Editing a nanobody against a tail terminator

The target is a tail terminator protein: MTNTPANAVTREAAWLTTFGDGLPALLKANGGPWDVIQAYMPRTPAAQKTQLYVLRRRWQTDRLSIGRRLPSYHFHLVAYWPIGATTTGTQIAETEQAAFDNALYLLVQRIEGFATDHSHGGRFLSVAEAPPTTVIDVEYGDPAHAISAGFLTATVTYTADDQDYTA

The starting binder is a nanobody, numbered sequentially along its chain: QVQLQESGGGLVQAGGSLRLSCAASGRTSSIFMTGWFRQAPGKEREFVAAIDWDIDKTNYADSVKGRFTISRDNAKNTVYLQMNSLKPEDTAVYYCAALGLTDNYSFESYWGQGTQVTVSS

Predicted starting complex, target first:
């Protein structure tokens, strides 16, 4: 299946939901920490759910030859982690911050595919391996504002490199 | 929505074979992955085998590699788990699970009710 900018987002989001490949499962139904994983952001984030939204920040293409292009998709994942309104707000908030760290770590481990498969199940040529020192960037939102707003937030960015054959 | 129905469980002697079936109904064209999990009494549910229809790939837990085979019949919307050389430690409730695309953007996980497999020594 040839990737376009739109289906690249959907295919990466789908891959994040899969299981049984030796990488951490992410969906709660499959044993991970995320209630929601989907392509693109909804108008309003879901209430009281751990949520991961897959966006494309930009994409570009280079021409390798007359019949081949090398597209790159720069994914931008937006994470929301609810801070529960429970009996002990301060301790609950700290506990949720630690849980969020762990959930993001599992996400990074899965995206890297280290020592298993950097193609995300063959959906792309290579993901999170862009030379020479490409890394997955995790940037947290301001925890003071997030705690008062009821969600911790973070963004995760990385690049998928692909190739496209045209006749 | 998608409904999954397991069948084929039962009692079998160690070294024997059993074939589980998982029949899908409803919006089955949205399914892109189907797999099997198992849960023994007092243990966490664990992954057994999966088939990813989008990339035509099968995966197995190390504990069942070489003994179990997952396959599908697209015409019948059914996925099979052939279990050979069964051991007492394979005793568990086996669950069928599927991933479906609910629209172009959202994903759902579907689960069956489970079928008991008991392997006697």
């Amino acid at each position: 299946m040839t990737n376009t900018p739109a289906n690249a987002v959907t295919r990466e989001a789908a891959w994040l939901t899969t299981f049984g490949d030796g990488l951490p499962a992410l969906l709660k139904a499959n044993g991970g920490p995320w209630d929601v994983i989907q392509a693109y952001m909804p108008r309003t984030p879901a209430a009281q759910k751990t949520q991961l939204y897959v966006l494309r920040r930009r994409w570009q293409t280079d021409r390798l030859s007359i019949g081949r292009r090398l597209p790159s998709y720069h994914f931008h994942l937006v994470a929301y982690w609810p801070i529960g309104a429970t009996t002990t707000g301060t301790q609950i908030a700290e506990t949720e911050q630690a849980a969020f760290d762990n959930a993001l770590y599992l996400l990074v481990q899965r995206i890297e595919g280290f020592a298993t498969d950097h193609s995300h199940g063959g959906r792309f040529l290579s993901v999170a391996e862009a030379p020479p020192t490409t890394v997955i960037d995790v940037e947290y939102g301001d925890p003071a504002h997030a705690i008062s707003a009821g969600f911790l937030t973070a963004t995760v960015t990385y690049t998928a490199d692909d190739q496209d054959y045209t006749a | 929505q998608v409904q999954l129905q397991e069948s084929g469980g039962g009692l079998v002697q160690a070294g024997g074979s059993l074939r589980l079936s998982c029949a899908a109904s409803g919006r089955t064209s949205s399914i892109f992955m189907t797999g099997w999990f198992r849960q023994a009494p007092g243990k966490e549910r664990e992954f057994v085998a999966a088939i990813d229809w989008d990339i035509d790939k099968t995966n197995y837990a190390d504990s069942v590699k070489g003994r179990f085979t997952i396959s599908r019949d697209n015409a019948k919307n059914t996925v099979y788990l052939q279990m050979n050389s069964l051991k007492p430690e394979d005793t568990a409730v086996y669950y069928c699970a599927a991933l479906g695309l609910t629209d172009n953007y959202s994903f759902e996980s579907y689960w069956g009710q489970g079928t008991q497999v008991t392997v006697s020594s």

All structures and binding outcomes here come from prediction rather than measurement.

1. Would Y105->M + S106->Y + F107->V strengthen the binder's grip on the target? Result: No, the predicted grip is far weaker. In the starting design, our first reference, these CDR3 residues work side by side: Y105 lies against target A39 and Y40 and pairs backbones with A39, S106 hydrogen-bonds to target Q38, and F107 covers target A13, A14, T17 and Q38. The mutant cannot be placed reliably, and no single edit can be blamed.

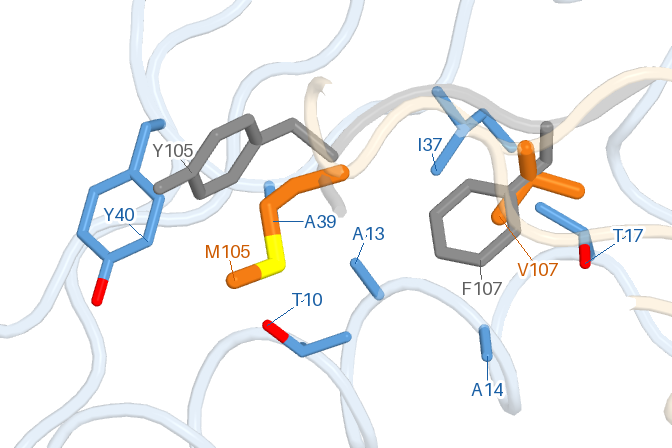
Binder edits F107->V and Y105->M near target A13, A14, T17, A39 and Y40, with old side chains gray, new ones orange and target residues blue. Here and below, any dashes link polar atoms that lie close in one sampled model; the description keeps to bonds found in a majority of the models.

2. Would D54->W be expected to raise or lower binding? Result: Neither; binding likely stays about the same, and the reference is kept. In CDR2, D54 forms salt bridges with target R11 and R123, whereas tryptophan rests against target R11 and A14. Its broad ring may make up for the lost charge pairing.

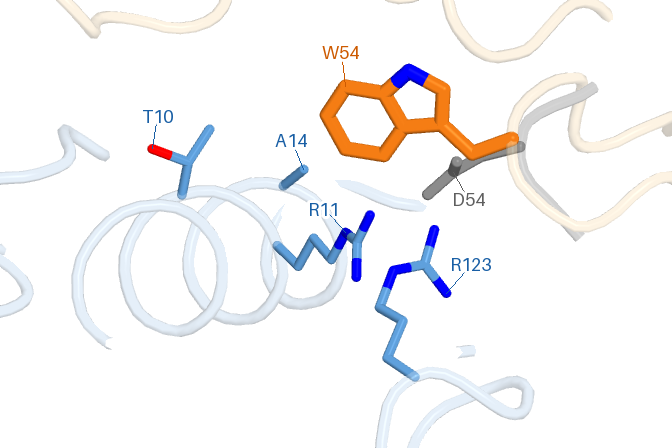
Binder edit D54->W beside target R11, A14 and R123.

3. Would N59->D hurt the binder's grip? Result: Yes, it weakens predicted binding. CDR2's N59 sits against target G20, which aspartate only grazes. The side chains are similar in size, so the added negative charge, near target D21, is a plausible cause.

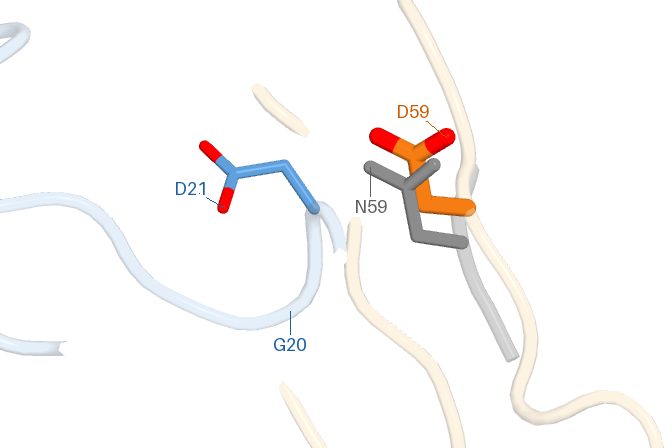
Binder edit N59->D beside target G20 and D21.

4. Would Y105->R + F107->I + S109->T be preferred over the reference? Result: No, the reference is predicted to bind better. The edits remove CDR3's rings from target Y40 and the helix around A14, and alter the serine that hydrogen-bonds to target N30. The mutant's placement is too uncertain to say what replaces those contacts.

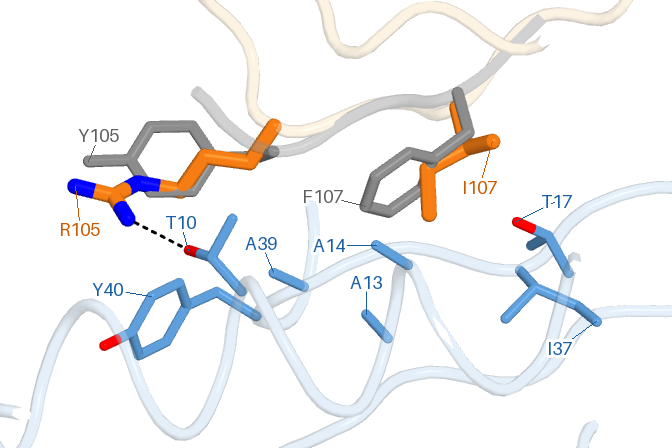
Binder edits F107->I and Y105->R near target A13, A14, T17, A39 and Y40.

5. Will W53->L + Y105->K + S106->A let the binder engage more strongly? Result: No, less strongly, by prediction. Binder K105 only brushes target Q38 and A39, losing tyrosine's packing and backbone bond, while A106 meets Q38 without serine's hydrogen bond. CDR2 position 53 has no lasting contact either way, but neighboring D54 loses its salt bridges. Any of these losses could contribute.

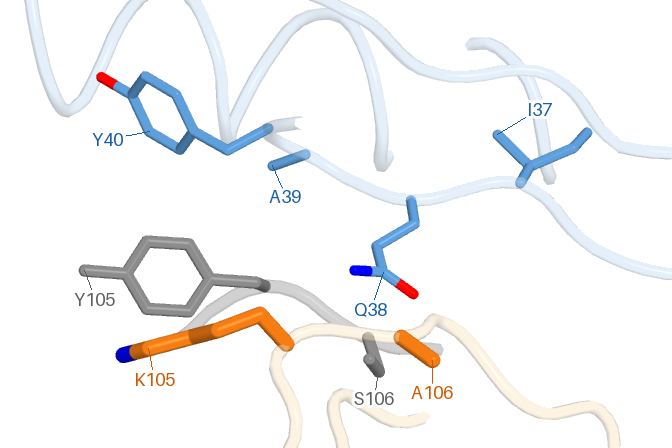
Binder edits Y105->K and S106->A beside target I37, Q38, A39 and Y40.

6. Would G35->N strengthen the binder's grip? Result: No, it greatly weakens the modelled grip. CDR1's G35 lies just within reach of target F19, which binder M33, F37, F47, A50 and L99 surround. Asparagine may crowd this pocket, though the mutant has no dependable placement to confirm it.

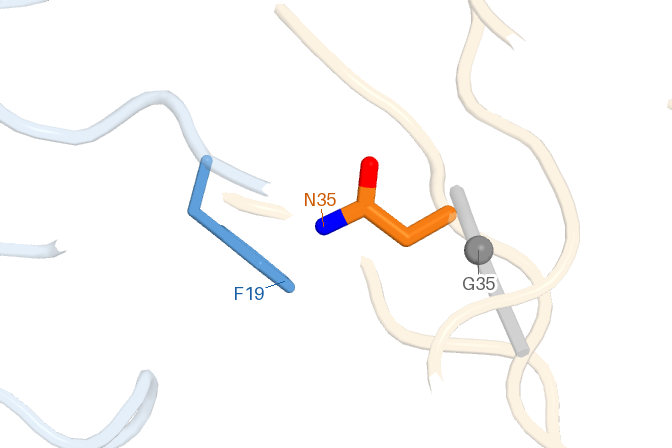
Binder edit G35->N beside target F19.

7. Would D52->L + D54->G + Y105->E be expected to raise or lower binding? Result: Lower it, most likely by a lot. Binder D52 pairs with target R123, D54 with R11 and R123, and Y105 leans on target A39 and Y40. Removing those acids and the ring plausibly loosens CDR2 and CDR3 together, but where the mutant sits is unclear.

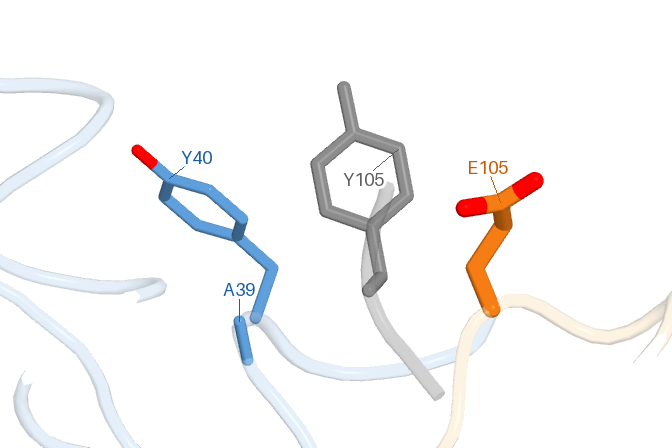
Binder edit Y105->E near target A39 and Y40, with the mutant overlaid on the reference's pose.

8. Would M33->Q + I55->V + L101->F hurt the binder's grip? Result: No, it improves predicted binding and becomes the reference. In CDR1, Q33 keeps methionine's contacts with target T18 and F19, and its amide adds a hydrogen bond to the F19 backbone. Binder F32 also gains contact with T18. CDR2 position 55 shifts from target G121 to G122, and CDR3 position 101, previously without a stable contact, skims target A14. The new bond is an appealing explanation, but no edit is tested alone.

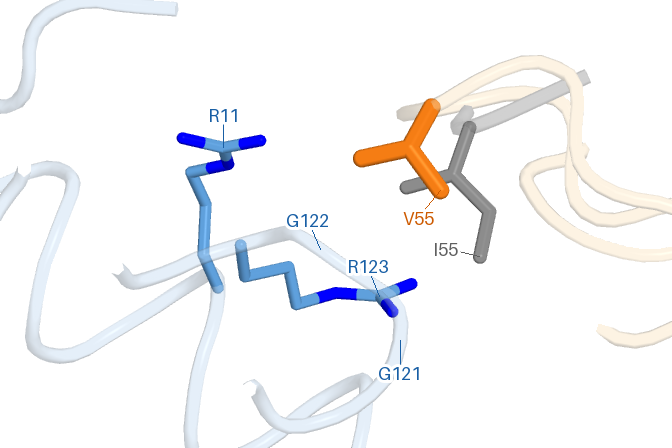
Binder edit I55->V near target R11, G121, G122 and R123.

9. Would S106->E be preferred over the new reference? Result: No, the reference has better computed binding. Glutamate lies against target Q38 without serine's hydrogen bond, and binder Y105 loses contact with target Y40. A longer, charged side chain may fit poorly along this target strand.

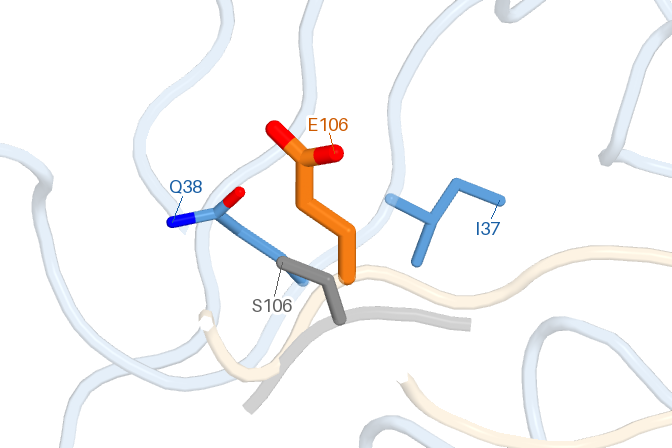
Binder edit S106->E beside target I37 and Q38.

10. Will D54->L let the binder engage more strongly? Result: No, the prediction is for far weaker binding. The salt bridges to target R11 and R123 give way to glancing contacts with target M1 and R123. Tryptophan is tolerated here in the starting design, so the likely problem is losing the charge without gaining packing in return.

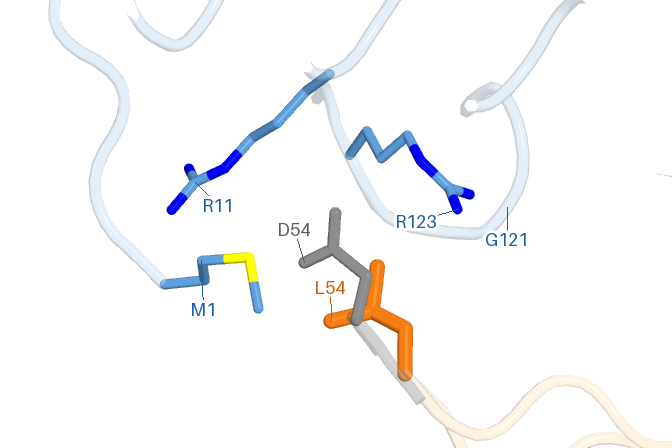
Binder edit D54->L near target M1, R11 and R123.

11. Would W53->L + Y105->G + S109->A strengthen the binder's grip? Result: No, it weakens the predicted grip. Binder G105 keeps the backbone bond to target A39 but gives up tyrosine's packing against T10, A39 and Y40, suggesting that the ring itself matters. Binder position 53 still lacks a lasting contact, 109 stays marginal, and L99 slips off target T18. The edits' effects cannot be separated.

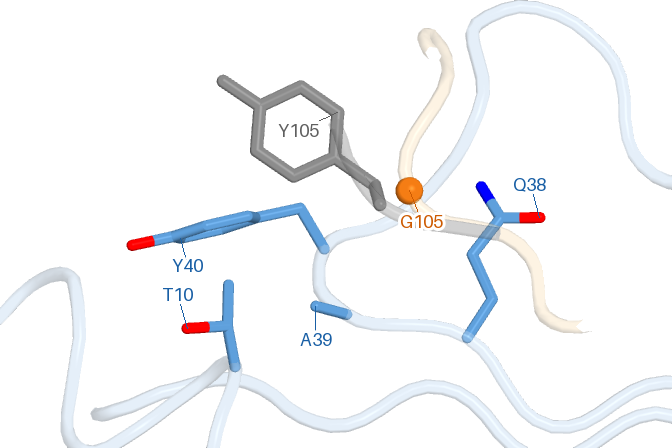
Binder edit Y105->G near target T10, A39 and Y40.

12. Would S109->L be expected to raise or lower binding? Result: Raise it, most likely, and this mutant becomes the reference. By now, CDR3's S109 makes only faint contact with target A29 and N30. Leucine settles against target F19 and A29, probably burying nonpolar surface that serine is too small to cover.

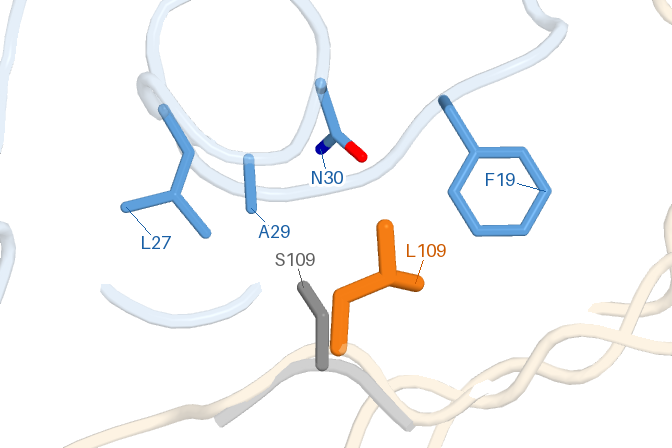
Binder edit S109->L near target F19, L27, A29 and N30.

13. Would S106->E hurt the grip of this updated reference? Result: Yes, it again weakens modelled binding. The hydrogen bond to target Q38 is replaced by light contact along target V36, I37 and Q38. Binder N104 gains a backbone hydrogen bond to Q38, but in CDR2, V55 leaves target G122 and K57 loses a salt bridge with target D117. The repeat suggests that glutamate itself is a poor fit.

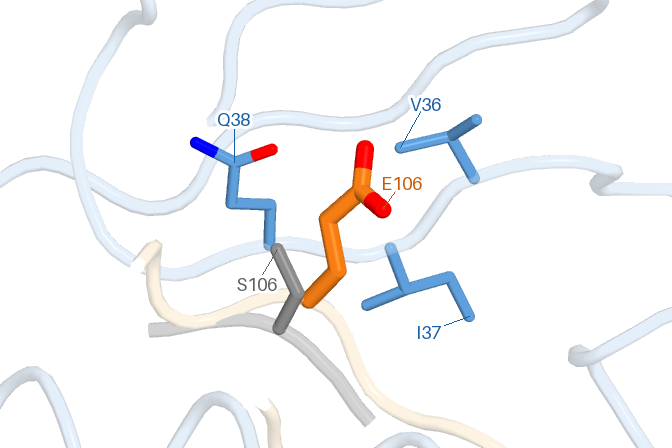
Binder edit S106->E beside target V36, I37 and Q38.

14. Would F107->V be preferred over the reference? Result: Yes, it is predicted to bind better and is carried forward. Phenylalanine spans target A13, A14, T17, I37 and Q38, whereas valine keeps the T17 contact and forms a backbone-to-backbone hydrogen bond with I37. Binder F101 now lies against target T10, A13 and A14, although S106 loses its bond to Q38. Valine, small and suited to strands, may let CDR3 pair with the target strand while freeing the helix for F101. The same edit appears in mutant 1, so its surroundings evidently matter.

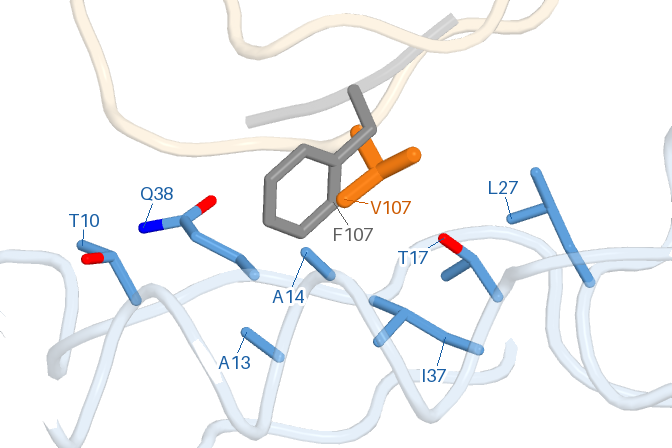
Binder edit F107->V near target A13, A14, T17, I37 and Q38.

15. Will F32->L let the binder engage more strongly? Result: No, far less strongly in the prediction. CDR1's F32 reaches target A14 and T18, while leucine holds only A14. Binder N59 gains contact with target D21, but V107 loses its bond to target I37 and L109 its contact with target N30. The ring may help seat the whole binder.

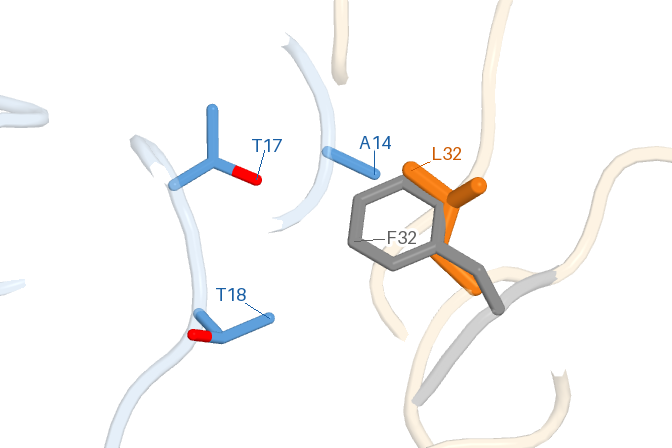
Binder edit F32->L beside target A14, T17 and T18.

16. Would Q33->L + D54->V + V55->Q strengthen the binder's grip? Result: No, the computed grip is much weaker. Binder L33 still meets target T18 and F19 but cannot make glutamine's hydrogen bond. V54 touches target R123 without a salt bridge, and Q55 trades valine's R123 contact for a brush with target G121 and G122. Binder L99 and L109 also lose target T18 and N30, respectively. The missing polar bonds are plausible causes, though neither is isolated.

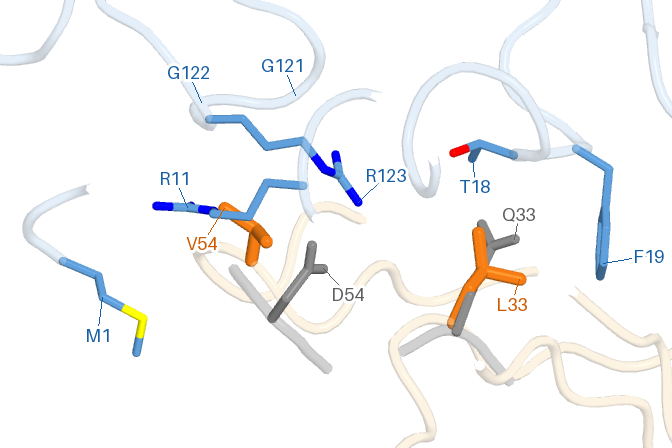
Binder edits D54->V and Q33->L near target R11, T18, F19 and R123.

The best design overall is mutant 14, which carries M33->Q + I55->V + L101->F + F107->V + S109->L. Its interface is confidently modelled, and it is predicted to bind far better than the start.

Its sequence is: QVQLQESGGGLVQAGGSLRLSCAASGRTSSIFQTGWFRQAPGKEREFVAAIDWDVDKTNYADSVKGRFTISRDNAKNTVYLQMNSLKPEDTAVYYCAALGFTDNYSVELYWGQGTQVTVSS

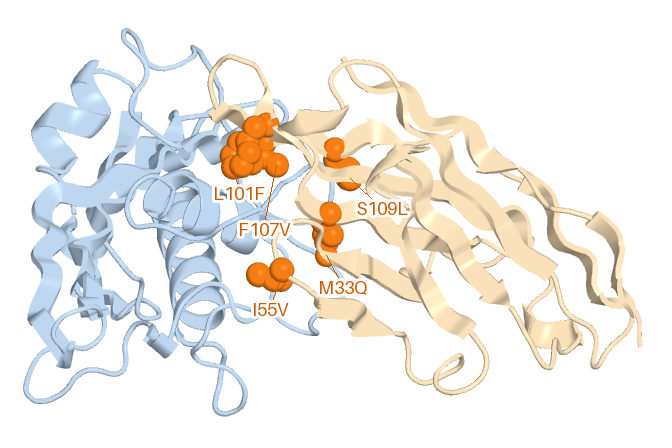
The final complex, with the target pale blue, the binder pale orange and side chains that differ from the start as orange spheres.

So what does this target want? The predictions favor a mostly nonpolar pocket around target F19, built from binder F37, F47, A50 and L99, with glycine left at 35. Nearby, they favor aromatic F32 and a hydrogen-bonding Q33, though the latter is only tested alongside other edits. In CDR2, acidic D52 and D54 complement target R123.

In CDR3, the predictions favor backbone pairing with target I37 and A39, supported by a tyrosine at 105, a small serine at 106 and a compact valine at 107, with F101 covering the target helix. A leucine at 109 adds packing against target A29 and N30. The binder edits to avoid are acids at 59 or 106, asparagine at 35, leucine at 32, and removing the charge at 54 without compensating contact. Every mutant that replaces Y105 also fares worse, although each carries other edits.